# Fitting an antibody to a Brassicaceae F-box protein

The target is an F-box domain-containing protein from the Brassicaceae, possibly just one domain of it. Its binding site consists mostly of loops that mix aromatic, aliphatic and charged side chains.

Target: MITRQALVEALVKLPLLEELELSQCSLAEESLKVVCQSCPNLKTLKLNKFGHRADLGIVSDVVALAISETMRGLVHLQLVGNYLTNSGLNAILDNCPNLEHLDLRRCFNLNLVGDLEKRCLERIKYLRRPNDSTLDYPFHATIVAMDS

Starting antibody Fv: VH: DVQLQESGPSLVKPSQTLSLTCSVTGDSLTDNNWSWIRKFPGNRLEYMGYVNYEGKTGYNPSLKSRISITRDTSKNQYYLDLNSVTTEDTATYYCANLNLDYWGQGTLVTVSA VL: DIVLTQSPATLSVTPGNSVSLSCRASQSLKEDLHWYQQKSHESPRLLIKYINQLQSGIPSRFSGSGSGTDFTLSINSVETEDFGMYFCQQDSSSPRTFGGGTKLEIK

A model of the two together, with the target as the first chain:
């Protein structure tokens, strides 16, 4: 079992990393920011949590802003259960021009309508929306880190 | 391995504040979200509330005026305070993570004069 | 609050037989229905998340099904270790709520 500190220490040594998945094994948002800054070449990022509908009032764009500030080459993004808002999503869309796959299931602070919905549909080839089914998603702990 | 353990008094008098501590090992409080749940005599479970990794809280509306959940990240502990208790607050109290897949062993608190 | 009604309240079964436990919600839950087991003197144990996602370490004789407001936990060939309380739990709406439980006991 990898401690969270050991995981961050390992990832900061992998600047050429192209794929990272951290599912159901939460890192603090400050640690995710450090990982993002250390791995600017990520093409695929999956950061998945449960994302409970019952958790109204928990909002945070820290992860979304960290992605938008560092991962300009991102192609595939999965953020199941993230607390981001429309503002955080707009920041990702503004700063990740190569994004083609976007999974926002269980991101219940999003209101994907109007201009934001249009931006997503015009930019994203494979979009999963906040209320889309998760029956095909296994919700188990997963750590994957791959370079090309 | 993540482990949670409740501690506090087993007997509280009516009108007093019920105060419990959850000690967490194997995880940092800032790496997860943490809950309190109670089980009444007769097997009824009630979700009481949470404190998230940033220290923000959410409470069951039925308890909102009486409940406070706080934490001390330096001790890796989080706390339940339930004010103005009555005999109807007699229950086994559990700490757990927000996803409710890691639970403490539970502690019985009896409210009696 | 979403009310979860579990039936039957008590279910007596001979080991080796199969059973189904019902949970009915007062409004649609989509996929946000979970199942727990609680044996005497133990904490609740998560069995199934999101209707049918069997959790790690849980025997394959347990399964979940249902949709909308009607959900079922099935135990194929009950073993003596399976006796105890079973609860459904929802987090589709705040606050989180639990069902009243079904006691599974030896016949």
């Amino acid at each position: 079992m990898i401690t969270r500190q050991a995981l961050v220490e390992a990832l900061v040594k992998l600047p050429l990393l192209e794929e990272l998945e951290l599912s159901q094994c939460s890192l603090a948002e400050e640690s995710l920011k450090v990982v993002c800054q250390s791995c600017p070449n990520l093409k695929t990022l999956k950061l998945n949590k449960f994302g409970h509908r019952a958790d109204l009032g928990i909002v945070s764009d820290v992860v979304a802003l960290a992605i938008s500030e560092t991962m300009r080459g991102l192609v595939h993004l999965q953020l199941v259960g993230n607390y981001l808002t429309n503002s955080g999503l707009n920041a990702i869309l503004d700063n990740c021009p190569n994004l083609e796959h976007l999974d926002l299931r269980r991101c219940f602070n999003l209101n994907l309508v109007g201009d934001l919905e249009k931006r997503c549909l015009e930019r994203i080839k494979y979009l999963r929306r906040p209320n889309d089914s998760t029956l095909d998603y296994p919700f188990h702990a997963t750590i994957v880190a791959m370079d090309s | 391995d993540v482990q949670l353990q409740e501690s506090g008094p087993s007997l509280v008098k009516p009108s007093q504040t019920l105060s419990l501590t959850c000690s967490v090992t194997g995880d940092s409080l800032t790496d997860n979200n943490w809950s309190w749940i109670r089980k009444f005599p007769g097997n009824r479970l009630e979700y009481m509330g949470y404190v998230n990794y940033e220290g923000k809280t959410g409470y069951n509306p039925s308890l909102k005026s009486r409940i406070s959940i706080t934490r001390d990240t330096s001790k890796n502990q989080y706390y339940l305070d339930l004010n103005s208790v009555t005999t109807e607050d007699t229950a086994t109290y559990y700490c757990a993570n927000l996803n409710l897949d890691y639970w403490g062993q539970g502690t019985l608190v009896t409210v009696s004069a | 609050d979403i009310v979860l009604t579990q039936s039957p309240a008590t279910l007596s079964v001979t080991p080796g037989n199969s059973v189904s436990l019902s949970c009915r919600a007062s409004q649609s839950l989509k996929e946000d229905l979970h199942w727990y087991q609680q044996k005497s003197h133990e904490s609740p144990r998560l069995l199934i998340k999101y209707i049918n996602q069997l959790q790690s370490g849980i025997p394959s004789r347990f399964s979940g099904s249902g949709s909308g407001t009607d959900f079922t936990l099935s135990i194929n060939s009950v073993e003596t270790e399976d006796f105890g309380m079973y609860f459904c739990q929802q987090d589709s709406s705040s606050p989180r709520t639990f069902g009243g439980g079904t006691k599974l006991e030896i016949k």

Residues are numbered sequentially along each chain; binder residues are marked VH or VL, and all others are the target's. Every structure and outcome here is a computer prediction, with no experiment behind it. Each variant is compared with the working design, the best so far.

## VL R96K

Problem: Can lysine stand in for arginine in CDR-L3?

Solution: R96K ranks worse. VL Arg96 rests against Ala54 and forms a salt bridge with Asp55, while the lysine variant cannot be placed reliably. Charge alone may not replace arginine's reach and shape.

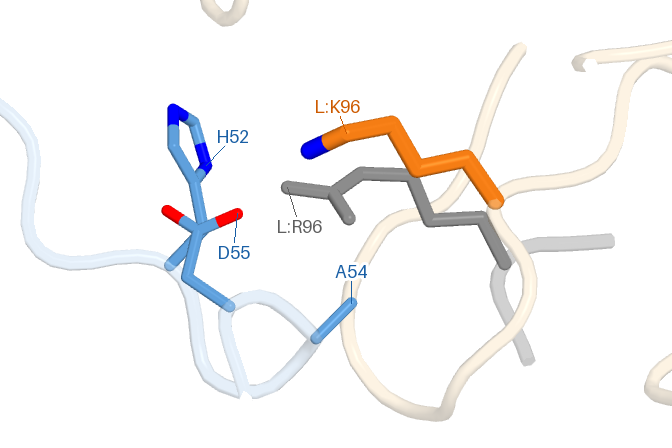
VL R96K near His52, Ala54 and Asp55, with the old side chain gray, the new one orange and target residues blue. Dashes in these pictures mark polar contacts in a single prediction; a bond that most other predictions lack is treated as absent in the text.

## VH N52F and VL D91Q

Problem: What do N52F in CDR-H2 and D91Q in CDR-L3 do together?

Solution: Predicted binding is weaker. VH Asn52 only grazes Ile58, whereas VL Asp91 hydrogen-bonds to His52 and, backbone to backbone, to Ala54. The variant's pose is uncertain, and either substitution could be responsible.

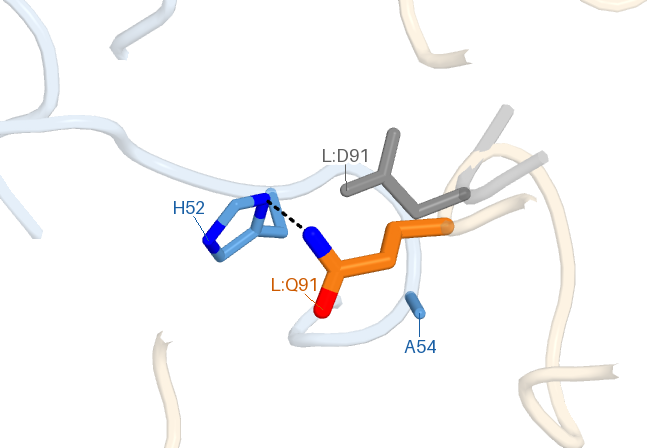
VL D91Q beside His52 and Ala54.

## VL Y50F

Problem: What happens when this CDR-L2 ring loses its hydroxyl?

Solution: Y50F ranks better and becomes the working design. Either ring packs against the target's Phe50, Arg106 and Phe139, and elsewhere VH Tyr53 loses its hydrogen bond to Glu29. These contacts do not explain the gain, though a less polar ring may suit the aromatic surroundings.

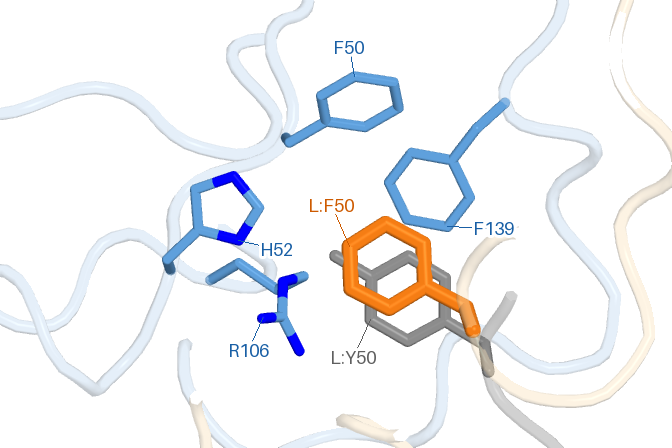
VL Y50F among the target's Phe50, His52, Arg106 and Phe139.

## VL D32E

Problem: How does a longer acid fare in CDR-L1?

Solution: D32E is predicted to be harmful. VL Asp32 lies against Arg53 and forms salt bridges with it and Arg106. Glutamate yields no dependable pose, perhaps because its extra carbon displaces the charge.

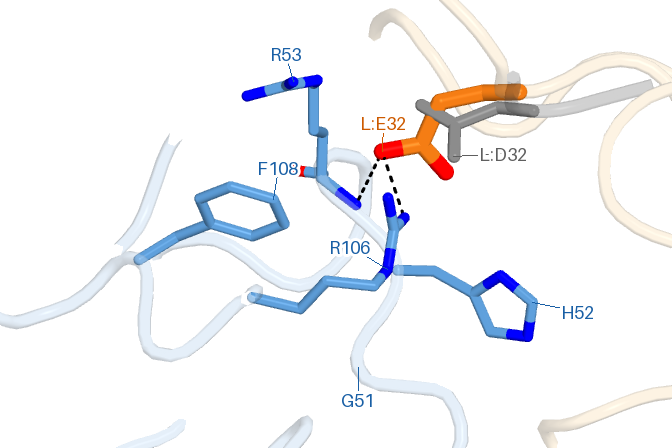
VL D32E near His52, Arg53 and Arg106.

## VH D101L and VL F50M

Problem: What comes of D101L in CDR-H3 with F50M in CDR-L2?

Solution: The variant ranks far worse, and its placement is unclear. VH Asp101 has no consistent target contact, while VL Phe50 fills the aromatic patch. Losing that ring may hurt, but so might changing the charge of CDR-H3.

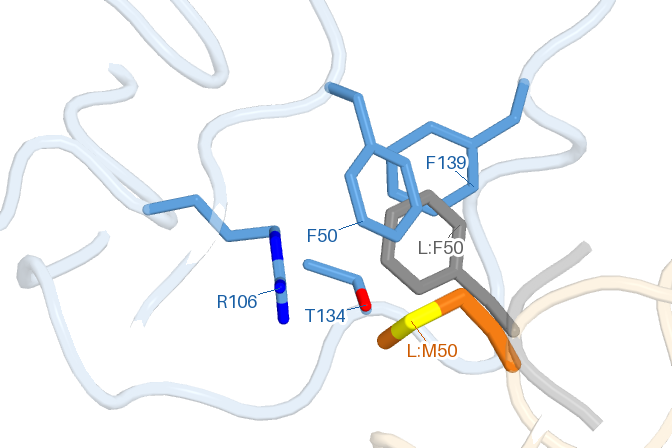
VL F50M with the target's Phe50, Arg106 and Phe139.

## VH D31I and VH N99T

Problem: Do the branched side chains of D31I in CDR-H1 and N99T in CDR-H3 fit?

Solution: Predicted binding is far weaker. In the working design, VH Asp31 touches Ala28 and VH Asn99 hydrogen-bonds to His52. No credible complex emerges for the variant, and the effects cannot be separated.

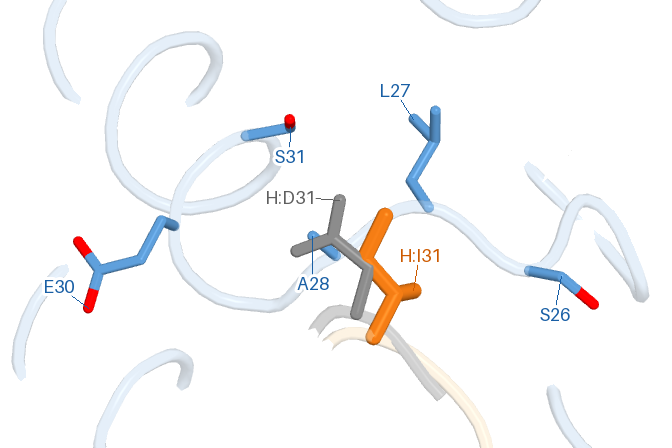
VH D31I near Ser26, Ala28 and Glu30.

## VH N33D and VH N99P

Problem: How does the interface respond to N33D in CDR-H1 with N99P in CDR-H3?

Solution: The pair is predicted to be harmless, ranking about level, so the working design stays. VH Asn33 brushes Ile58 and Tyr83, while aspartate makes no lasting contact. VH Pro99 trades the His52 hydrogen bond for packing on the target's Phe50, suggesting that this bond is dispensable.

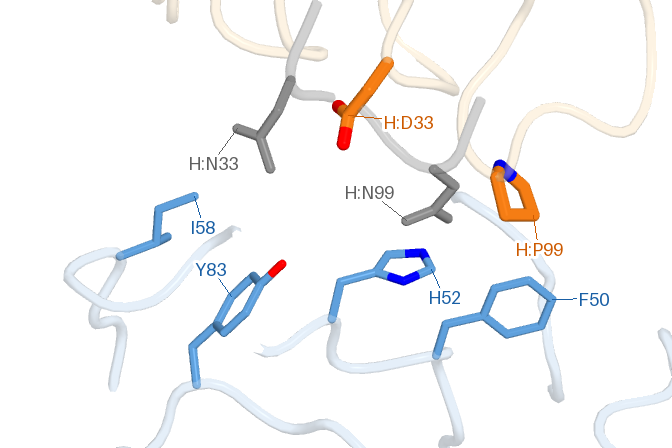
VH N99P and N33D with the target's Phe50, His52, Ile58 and Tyr83.

## VL H34K

Problem: Is there a place for lysine at the end of CDR-L1?

Solution: H34K ranks far worse, with no trustworthy pose. VL His34 makes only glancing contact with His52, which hardly explains the drop. A positive charge may be unwelcome near the target's arginines, or histidine may support neighboring loops.

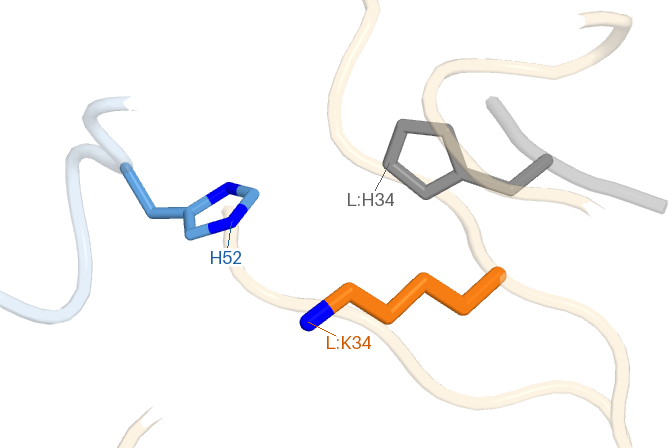
VL H34K beside His52.

## VH L98F and VH Y102H

Problem: What follows from L98F and Y102H, both in CDR-H3?

Solution: Predicted binding is stronger, and both substitutions are carried forward. VH Leu98 touches Asp55, whereas phenylalanine packs against His52 and Leu56. VH His102 gives up tyrosine's hydrogen bond to Ser26.

VH Asn33 and VH Tyr50 also close onto Leu56, while VL Arg96 loses its Asp55 salt bridge. Better burial of Leu56 is a plausible cause, although neither substitution is tested alone.

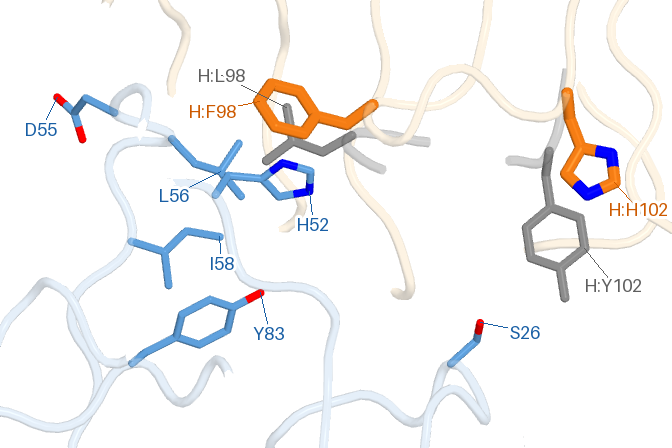
VH L98F and Y102H with Ser26, His52, Asp55 and Leu56.

## VL F50S and VL D91R

Problem: What is the effect of F50S in CDR-L2 with D91R in CDR-L3?

Solution: This combination ranks far worse and finds no convincing pose. Serine removes the ring from the aromatic patch. Arginine reverses the charge of VL Asp91, whose backbone bonds to Ala54, next to Arg53. Either could be costly.

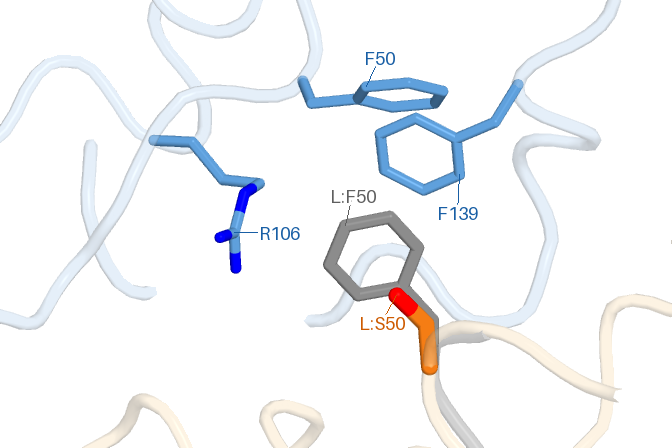
VL F50S laid onto the earlier design's pose, with the target's Phe50, Arg106 and Phe139.

## VL F50Y

Problem: What does restoring the CDR-L2 hydroxyl do now?

Solution: F50Y is predicted to be very harmful. Phenylalanine's packing on the target's Phe50, Arg106 and Phe139 gives way to an unresolved pose. Tyrosine does fit in the starting design, so the CDR-H3 substitutions may leave the hydroxyl less well accommodated.

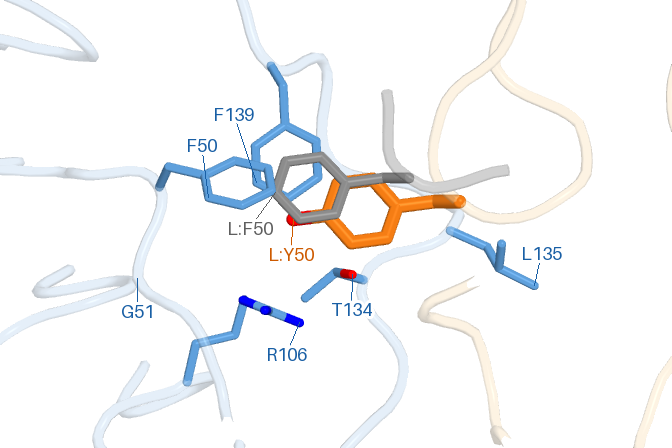
VL F50Y among the target's Phe50, Arg106, Thr134 and Phe139.

## VH N52H and VL F50M

Problem: How does F50M in CDR-L2 fare alongside N52H in CDR-H2?

Solution: The variant ranks worse. VL Met50 still touches the target's Phe50 and Phe139 but misses Arg106. VH His52 keeps asparagine's contact with Ile58 but drops its hydrogen bond to the Leu56 backbone. VL Glu31 also loses its Arg53 salt bridge, so several losses may contribute.

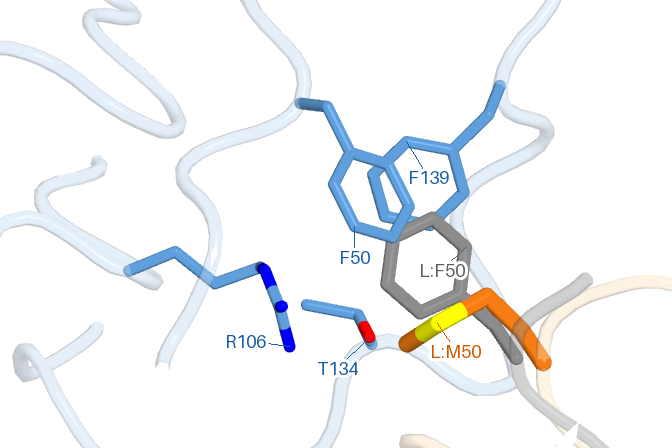
VL F50M beside the target's Phe50, Arg106 and Phe139.

## VH F98Y

Problem: What does adding a hydroxyl to this CDR-H3 ring do?

Solution: F98Y is predicted to be helpful and joins the working design. Tyrosine keeps the packing on His52 and Leu56. VH Asn52 now also presses on Leu56, and VL Glu31 on Arg106, while VH Asn99 loses its His52 hydrogen bond. The hydroxyl has no evident partner, so the gain may reflect snugger seating.

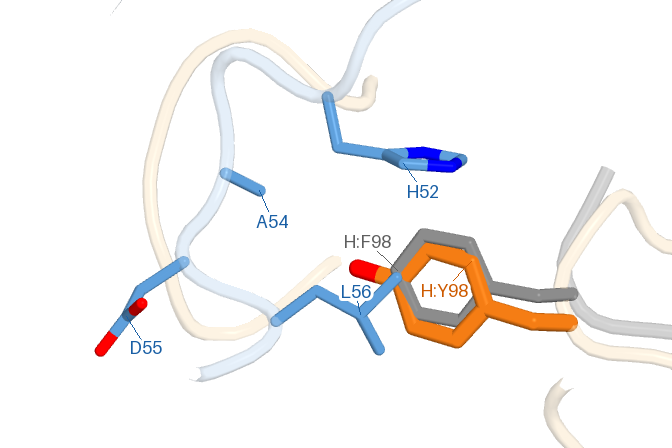
VH F98Y near His52, Asp55 and Leu56.

## VH D31T and VL F50E

Problem: What results from D31T in CDR-H1 with F50E in CDR-L2?

Solution: Predicted binding is far weaker, and the pose is doubtful. VH Asp31 only skims Ala28, while VL Phe50 packs into the aromatic patch. Glutamate probably suits that patch poorly despite nearby Arg106, but threonine may share the blame.

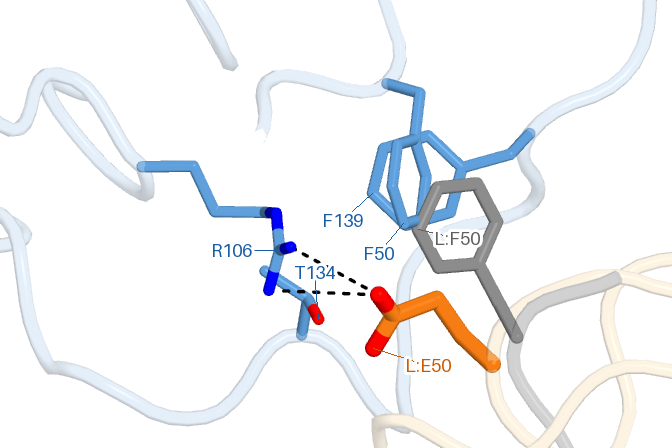
VL F50E with the target's Phe50, Arg106 and Phe139.

## What this target wants

The best design carries VH L98Y, VH Y102H and VL Y50F. It ranks far better than the start, with a confidently predicted interface.

Final design: VH: DVQLQESGPSLVKPSQTLSLTCSVTGDSLTDNNWSWIRKFPGNRLEYMGYVNYEGKTGYNPSLKSRISITRDTSKNQYYLDLNSVTTEDTATYYCANYNLDHWGQGTLVTVSA VL: DIVLTQSPATLSVTPGNSVSLSCRASQSLKEDLHWYQQKSHESPRLLIKFINQLQSGIPSRFSGSGSGTDFTLSINSVETEDFGMYFCQQDSSSPRTFGGGTKLEIK

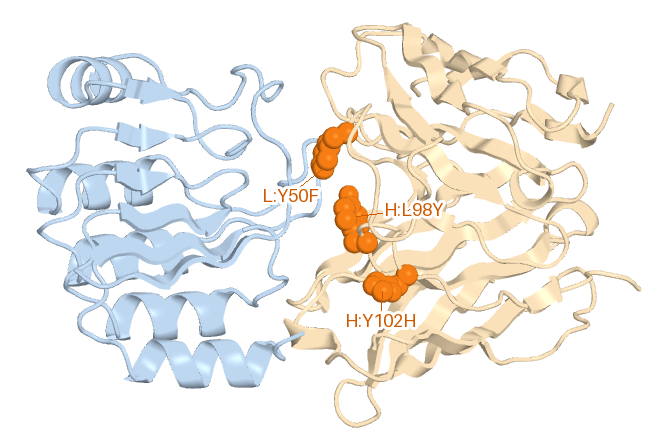
The final complex, with the target pale blue, the binder pale orange and side chains that differ from the start as orange spheres.

The predictions favor aromatic packing at both the aromatic patch and the neighboring loop: phenylalanine at VL 50 against the target's Phe50, Arg106 and Phe139, and tyrosine at VH 98 against His52 and Leu56. VH Asn33, Tyr50 and Asn52 surround Leu56, with the latter two hydrogen-bonding to its backbone.

Acids meet the target's arginines: VL Glu31 and the shorter VL Asp32 pair with Arg53 and Arg106, and VH Asp27 with Arg4. VL Asp91 holds the Ala54 backbone.

The predictions disfavor lysine at VL 34 or 96, glutamate at VL 32 and tyrosine at VL 50. Nonaromatic residues at VL 50 and replacements for VL Asp91 also fare poorly, though they are tested only alongside other substitutions.